Side-chain substitutions in a minibinder against a Setaria Copia-like protein

The target was a retrotransposon Copia-like N-terminal domain-containing protein from Setaria, or possibly one domain of it.

Target sequence: MWPLEVTSPIQPPPNNRWYHKEHQQVLKVEVLVEQAQPPHFDGISYAKWKSSMREYLMAINAAFWNFVSVGITFPPEDATLSQDQALDFQHNYQALHLIKSSLCAKEFDKVDGLQSAKEVWDTLFINHQGT

Starting binder sequence: RVRVILKFMEDMLGSIDDLEVFKQAGELVQQVVQAAQEGNEAEILRLLDQIANIPGMDERRARRVGREFMRELRAA

Predicted structure:
Amino acid sequence: MWPLEVTSPIQPPPNNRWYHKEHQQVLKVEVLVEQAQPPHFDGISYAKWKSSMREYLMAINAAFWNFVSVGITFPPEDATLSQDQALDFQHNYQALHLIKSSLCAKEFDKVDGLQSAKEVWDTLFINHQGT
Amino acid sequence: RVRVILKFMEDMLGSIDDLEVFKQAGELVQQVVQAAQEGNEAEILRLLDQIANIPGMDERRARRVGREFMRELRAA
Repeated sequence: MWPLEVTSPIQPPPNNRWYHKEHQQVLKVEVLVEQAQPPHFDGISYAKWKSSMREYLMAINAAFWNFVSVGITFPPEDATLSQDQALDFQHNYQALHLIKSSLCAKEFDKVDGLQSAKEVWDTLFINHQGT
Repeated sequence: RVRVILKFMEDMLGSIDDLEVFKQAGELVQQVVQAAQEGNEAEILRLLDQIANIPGMDERRARRVGREFMRELRAA
């Protein structure tokens, strides 16, 4: 009984799971962001909108939710913005725009002119307490 | 003036509805802010032109925001 020479398995292609997962994550985020609209707030379903909007902001950039929840401090008039501070304000204005663009006209009018994402978020919370 | 710079950031970034344009503009807006704080007007104008030329950008609005920024920055 001679040993059967089992043909060695063809070496599987390199398992580049890290590359494929990372590539798929990038494509998925870009597709969701490009195709997804922010959840619409009709003035009625606040609790559902609030939960969906938080998830939407976190999916785009976790820093957006940070500035919604914690807020941002406006510097004195004569300050120079560090690169990190300028990025923080960019994230605040991006989050602010996304929240405001989710609102029906009536709700938008109530928060128009506010310059921080936290201020808008907190105003909507106060206006819709107990709903 | 930091108020002028923050207003520019709000106006430019808050008007972009296309998320691909949103991402590209963010990088250029950061460079405008740094150039403005350095007083490098030529660099500001070059960057504002690049923002206005982003494919999908509302060019007329972007150029209007940029002109108002320059006017306010020069007055400050």

All structures and effects were computed rather than measured, each effect by comparing predicted interfaces.

R3Y/L6E/L19Y was expected to weaken binding greatly. In the starting binder, R3 formed a salt bridge with target E77, L6 lay against target F74, P75 and F89, and L19 met target V33 and E34. The variant could not be placed reliably. Losing an ion pair and putting a charge into a hydrophobic patch were both plausible causes, and the starting design remained the current lead.

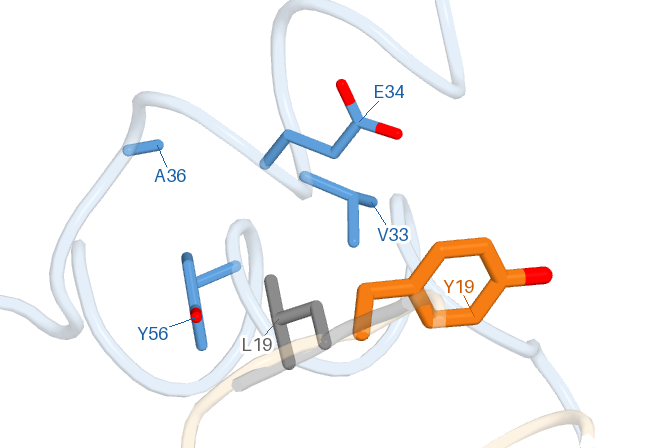
L19Y laid onto the earlier pose near target V33, E34, A36 and Y56, with the old side chain gray, the new one orange and target residues blue. In every panel, a dashed line is a polar contact in that particular model; the discussion ignores those that don't recur across predictions.

With R1N/V33M/Q37D, the binder was predicted to bind far worse. Binder R1 and V33 had only grazed the target, whereas Q37, on helix 2, rested against target T80 and L81 and hydrogen-bonded to the L81 backbone. Aspartate is shorter and lacks glutamine's amide donor, which made Q37D a suspect, but the variant's pose was too uncertain to show this.

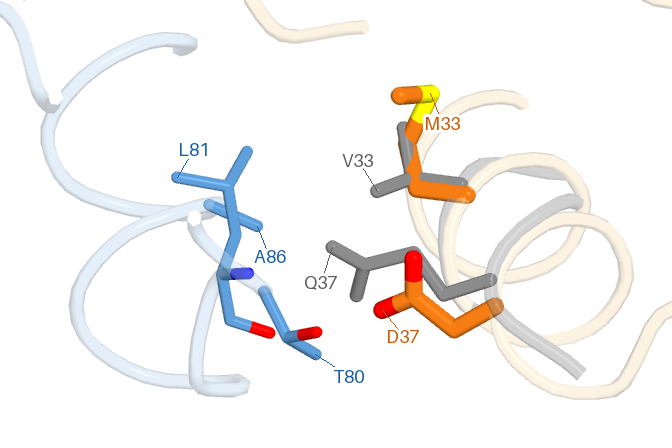
Q37D and V33M laid onto the earlier pose near target T80, L81 and A86.

Binding was examined for E10D/A42E, and the predicted result was a gain. On helix 1, D10 kept the contact E10 had made with target Y93 and added side-chain and backbone hydrogen bonds to target H97. Binder G14 and I16 gave up their backbone bonds to that histidine, while L19 gained target I60. Position 42, on helix 3, had no lasting target contact in either form, so the shorter acid was the likelier contributor, though it was not tested alone. This variant became the current lead.

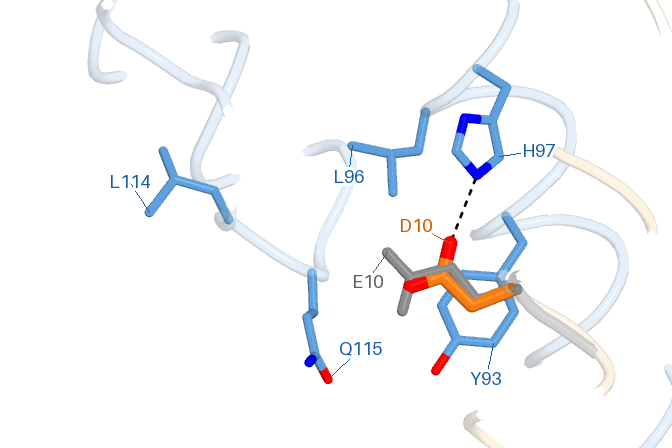
E10D with target Y93, L96, H97 and Q115.

L13F was expected to strengthen binding. Like the leucine, binder F13 lay against target Q90 and Q94, and along helix 1, L6 gained target Y93 and M9 gained target A86. The broad ring probably covered the glutamine side chains more fully and helped seat the helix. F13 was carried forward.

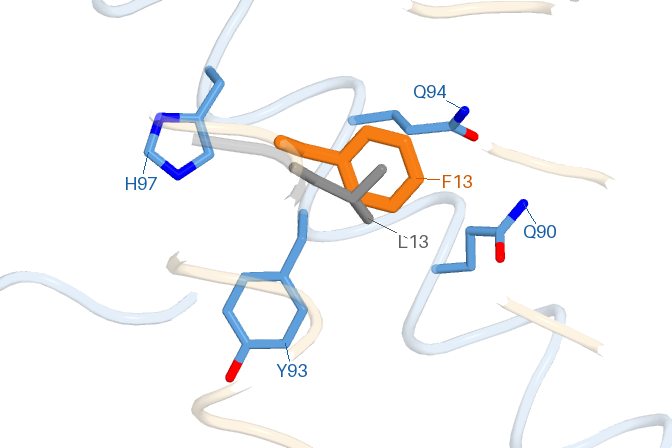
L13F with target Q90, Y93, Q94 and H97.

When R3L/V29A/Q30A was introduced, predicted binding became far worse and the binder shifted. L3 still touched target E77 but could not form a salt bridge. On helix 2, A29 lost target Q90, and A30 only brushed target A86, L87 and Q90, where Q30 had both packed and hydrogen-bonded. The loss could not be apportioned between the missing charge and the two shortened side chains.

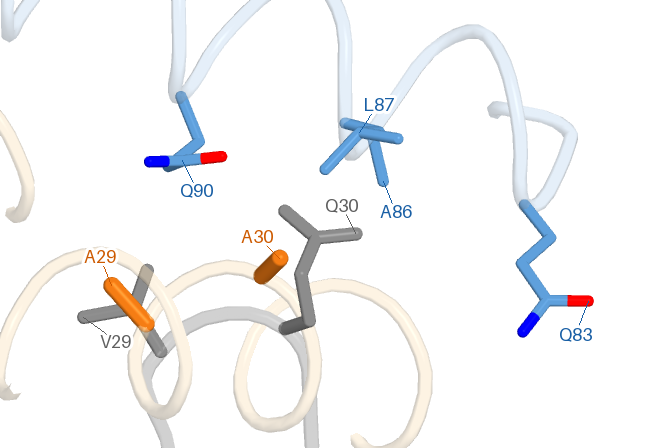
Q30A and V29A with target Q83, A86, L87 and Q90.

For D17F, the computed result was near parity with the current lead. Binder D17, in the loop after helix 1, by then had no persistent target contact. The phenylalanine reached target S101, but a small polar residue presumably offered the ring little to bury, and D17 stayed.

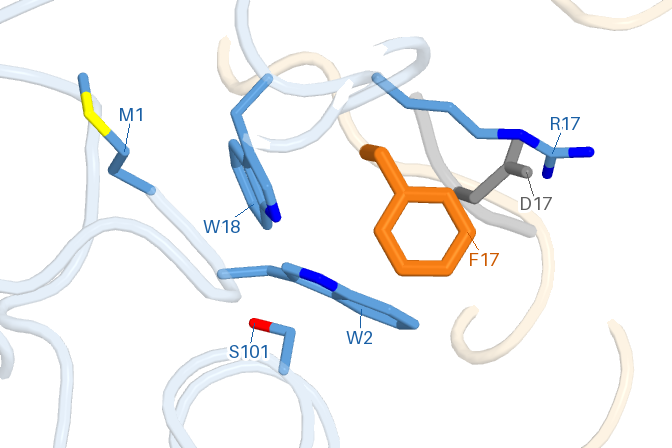
D17F with target W2, R17, W18 and S101.

I5M/F22Y was expected to weaken binding greatly. Binder I5 had just reached target L81, and M5 did not hold that contact. F22 had sat against target Q94 and L98, whereas Y22 lay against target H97, K100 and F108 in a shifted pose, and helix 1 lost contacts with target P75, E77 and A86. The added hydroxyl may have been hard to accommodate beside L98, although I5M could have contributed.

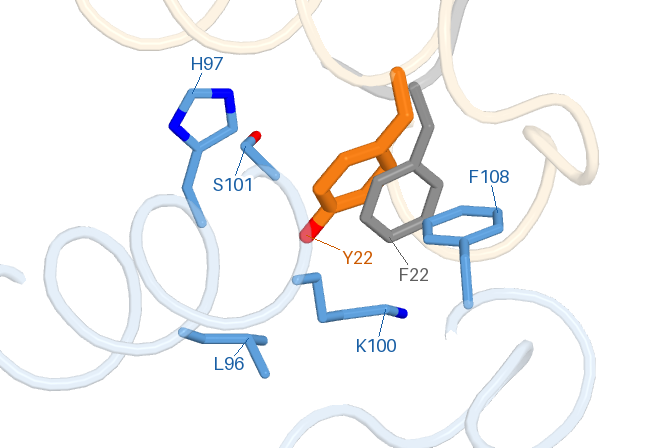
F22Y with target H97, K100 and F108, the old binder laid onto the new pose.

With D18I, the binder was predicted to bind about equally well. Neither side chain at this loop position engaged the target consistently, so the added hydrophobic surface had no evident partner. It was not retained.

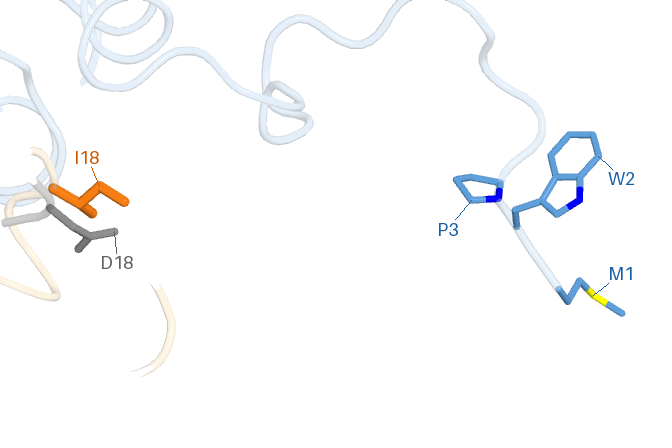
D18I with target M1, W2 and P3.

Binding was examined for E20N, and the predicted result was again parity. Binder E20, on helix 2, had been near the like charge of target E34 at the start but had no stable contact in the current lead. Asparagine made none either, and E20 stayed.

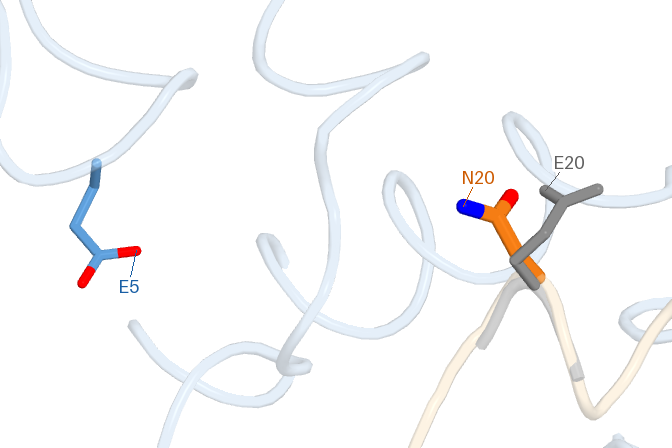
E20N with target E5.

F13L/I16D was expected to weaken binding. Binder L13 still met target Q90 and Q94, and D16 in the loop only skimmed target S101. Binder F22 gained target F64, but M9 lost target A86 and L19 lost target I60. Since L13F alone had helped, its reversal probably explained at least part of the decline.

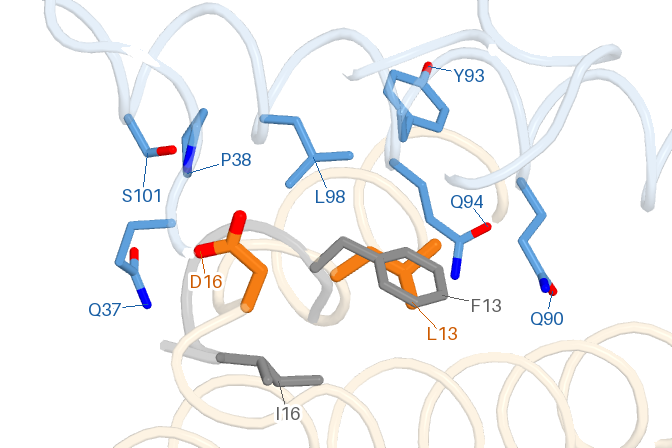
F13L and I16D with target Q90, Y93, Q94, L98 and S101.

When D17N was made, predicted binding stayed about the same, and the substitution was dropped. The asparagine made only glancing contact with target R17 and W18. Acid, amide and aromatic ring had thus performed alike at this loop position.

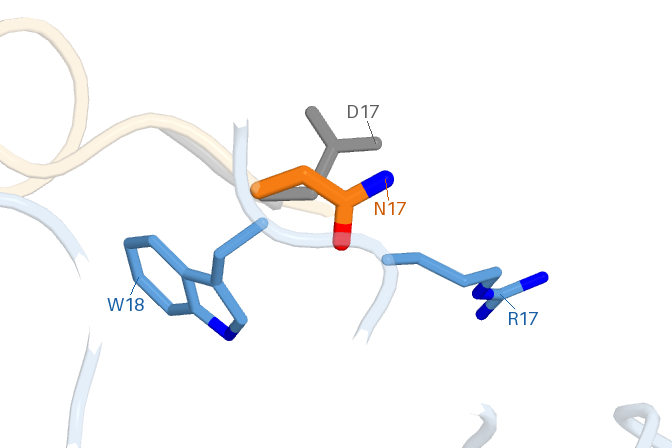
D17N with target R17 and W18, the old binder laid onto the new pose.

For L19Y on its own, the computed result was a loss relative to the current lead. The tyrosine kept the leucine's contact with target I60, but farther along helix 2, Q30 lost its hydrogen bond to the backbone of target L87. The larger, more polar side chain may have nudged the helix out of place.

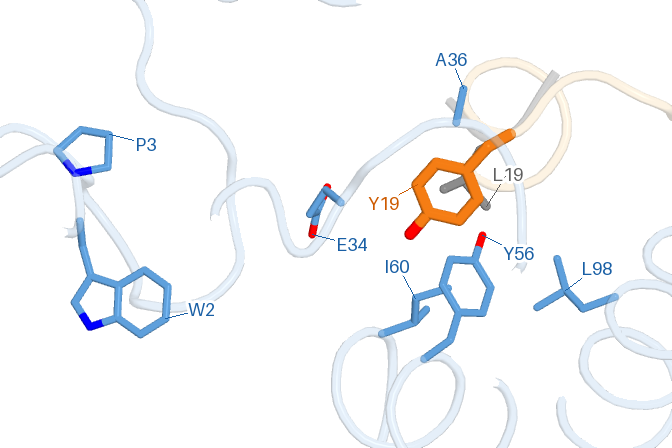
L19Y with target E34, A36, Y56, I60 and L98.

D10N was expected to leave binding essentially unchanged. Binder N10 reproduced the aspartate's contact with target Y93 and its hydrogen bonds to target H97 and, as now modelled, Q115, although M9 lost target A86. Length and hydrogen bonding therefore seemed to matter more here than charge. D10 was kept.

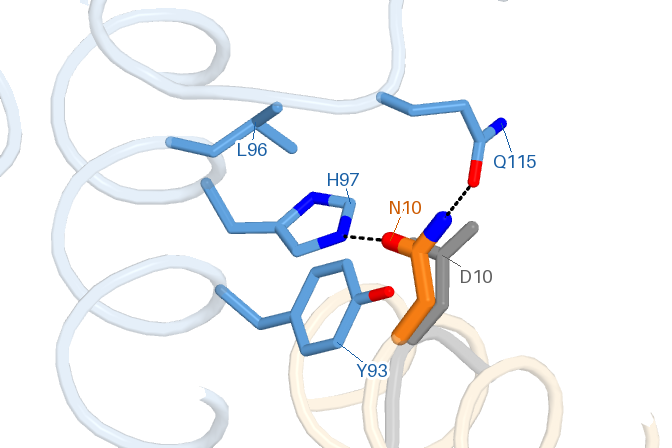
D10N with target Y93, L96, H97 and Q115.

With E20W, the binder was predicted to bind about as well as before. Even tryptophan found no regular target partner from this position, and it was not adopted.

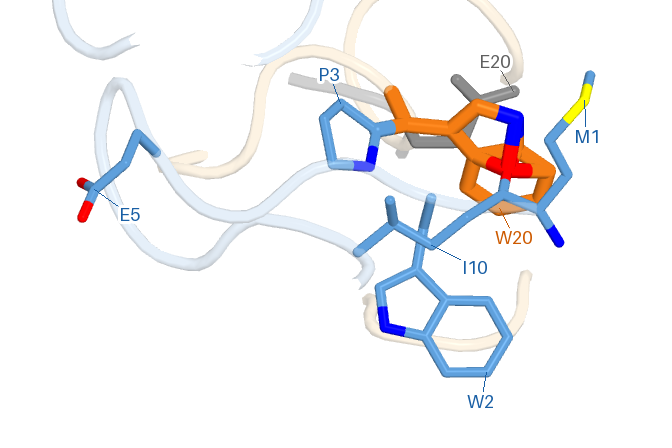
E20W with target M1, W2, P3 and E5.

Binding was examined for L6Y/F13T/D18L, and the predicted result was a loss. Binder Y6 kept target F74, P75 and F89 but exchanged Y93 for L81, and binder V2 lost target P75. The small T13 left target Q90 and lay against Y93, Q94 and H97, while L18 remained free of the target. Crowding at position 6 and removal of the ring at 13 were both possible causes.

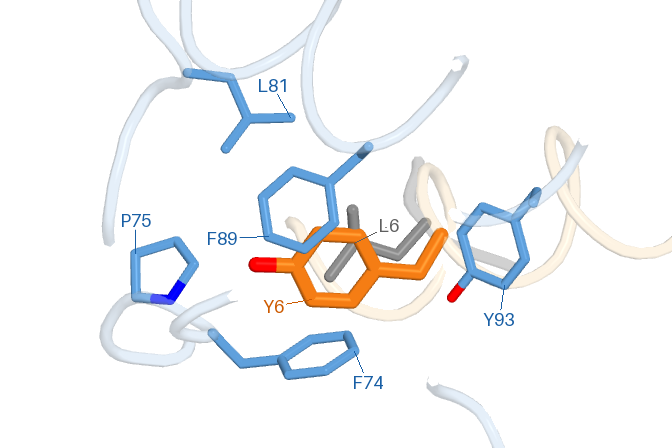
L6Y with target F74, P75, L81, F89 and Y93.

F22M/K23M/Q30L, all on helix 2, was expected to strengthen binding. Binder M22 retained target Q94 and L98 and added a hydrogen bond from its own backbone to Q94. M23 lay against target F64 and Q94, where the lysine had only grazed target I60. L30 gave up the glutamine's hydrogen bonds but still covered target A86, L87 and Q90. Binder F13 also gained target Y93, and L19 gained target L98. Better nonpolar packing apparently outweighed the lost bonds, though no single substitution could be credited. The variant became the current lead.

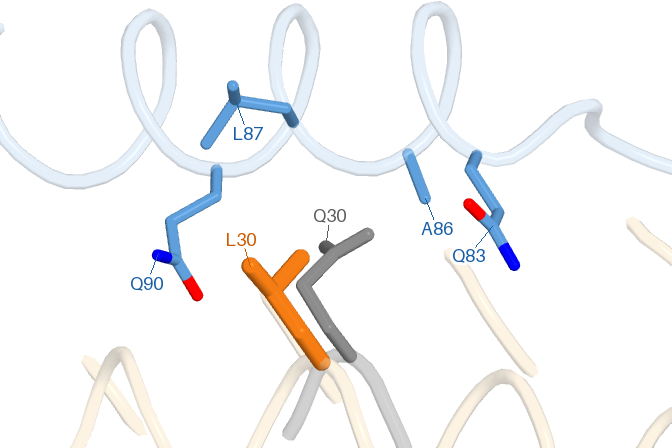
Q30L with target Q83, A86, L87 and Q90.

That variant was the best design overall. It carried E10D/L13F/F22M/K23M/Q30L/A42E, had a confidently modelled interface, and was predicted to bind far better than the starting design.

Final binder sequence: RVRVILKFMDDMFGSIDDLEVMMQAGELVLQVVQAAQEGNEEEILRLLDQIANIPGMDERRARRVGREFMRELRAA

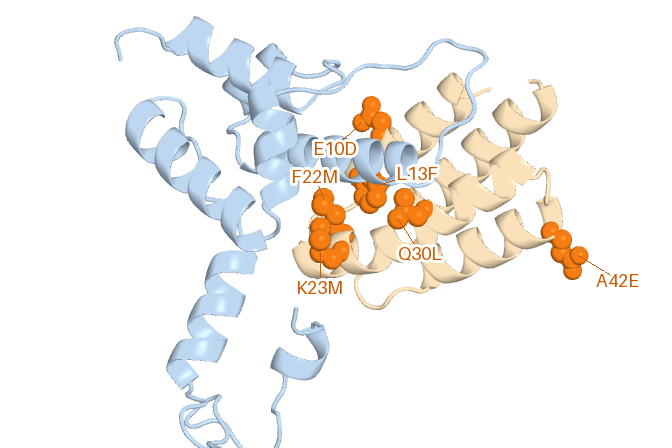
The whole final complex, with the target pale blue, the binder pale orange and side chains that differ from the start as orange spheres.

The predictions favored a binder whose first two helices covered the target from A86 to L98 and reached its F74 to L81 loop. On helix 1, V2, L6 and M9 supplied nonpolar contact with target F74, P75, L81, F89 and Y93, and R3 paired with target E77. Position 10 suited a short hydrogen-bonding residue, aspartate or asparagine, facing target H97 and Q115. Position 13 favored phenylalanine over leucine against target Q90, Y93 and Q94.

On helix 2, the predictions favored leucine at 19 near target I60 and L98, and the combination of methionines at 22 and 23 by target F64, Q94 and L98 with leucine at 30 over target A86 and L87. Q37 held the backbone of target L81. Substitutions at binder positions 17, 18 and 20 made little difference when tested alone. Tyrosine at 19 was disfavored by itself. Replacing R3, L6 or Q37, placing tyrosine at 22 and trimming 29 and 30 to alanine also looked best avoided, though each was seen only alongside other substitutions.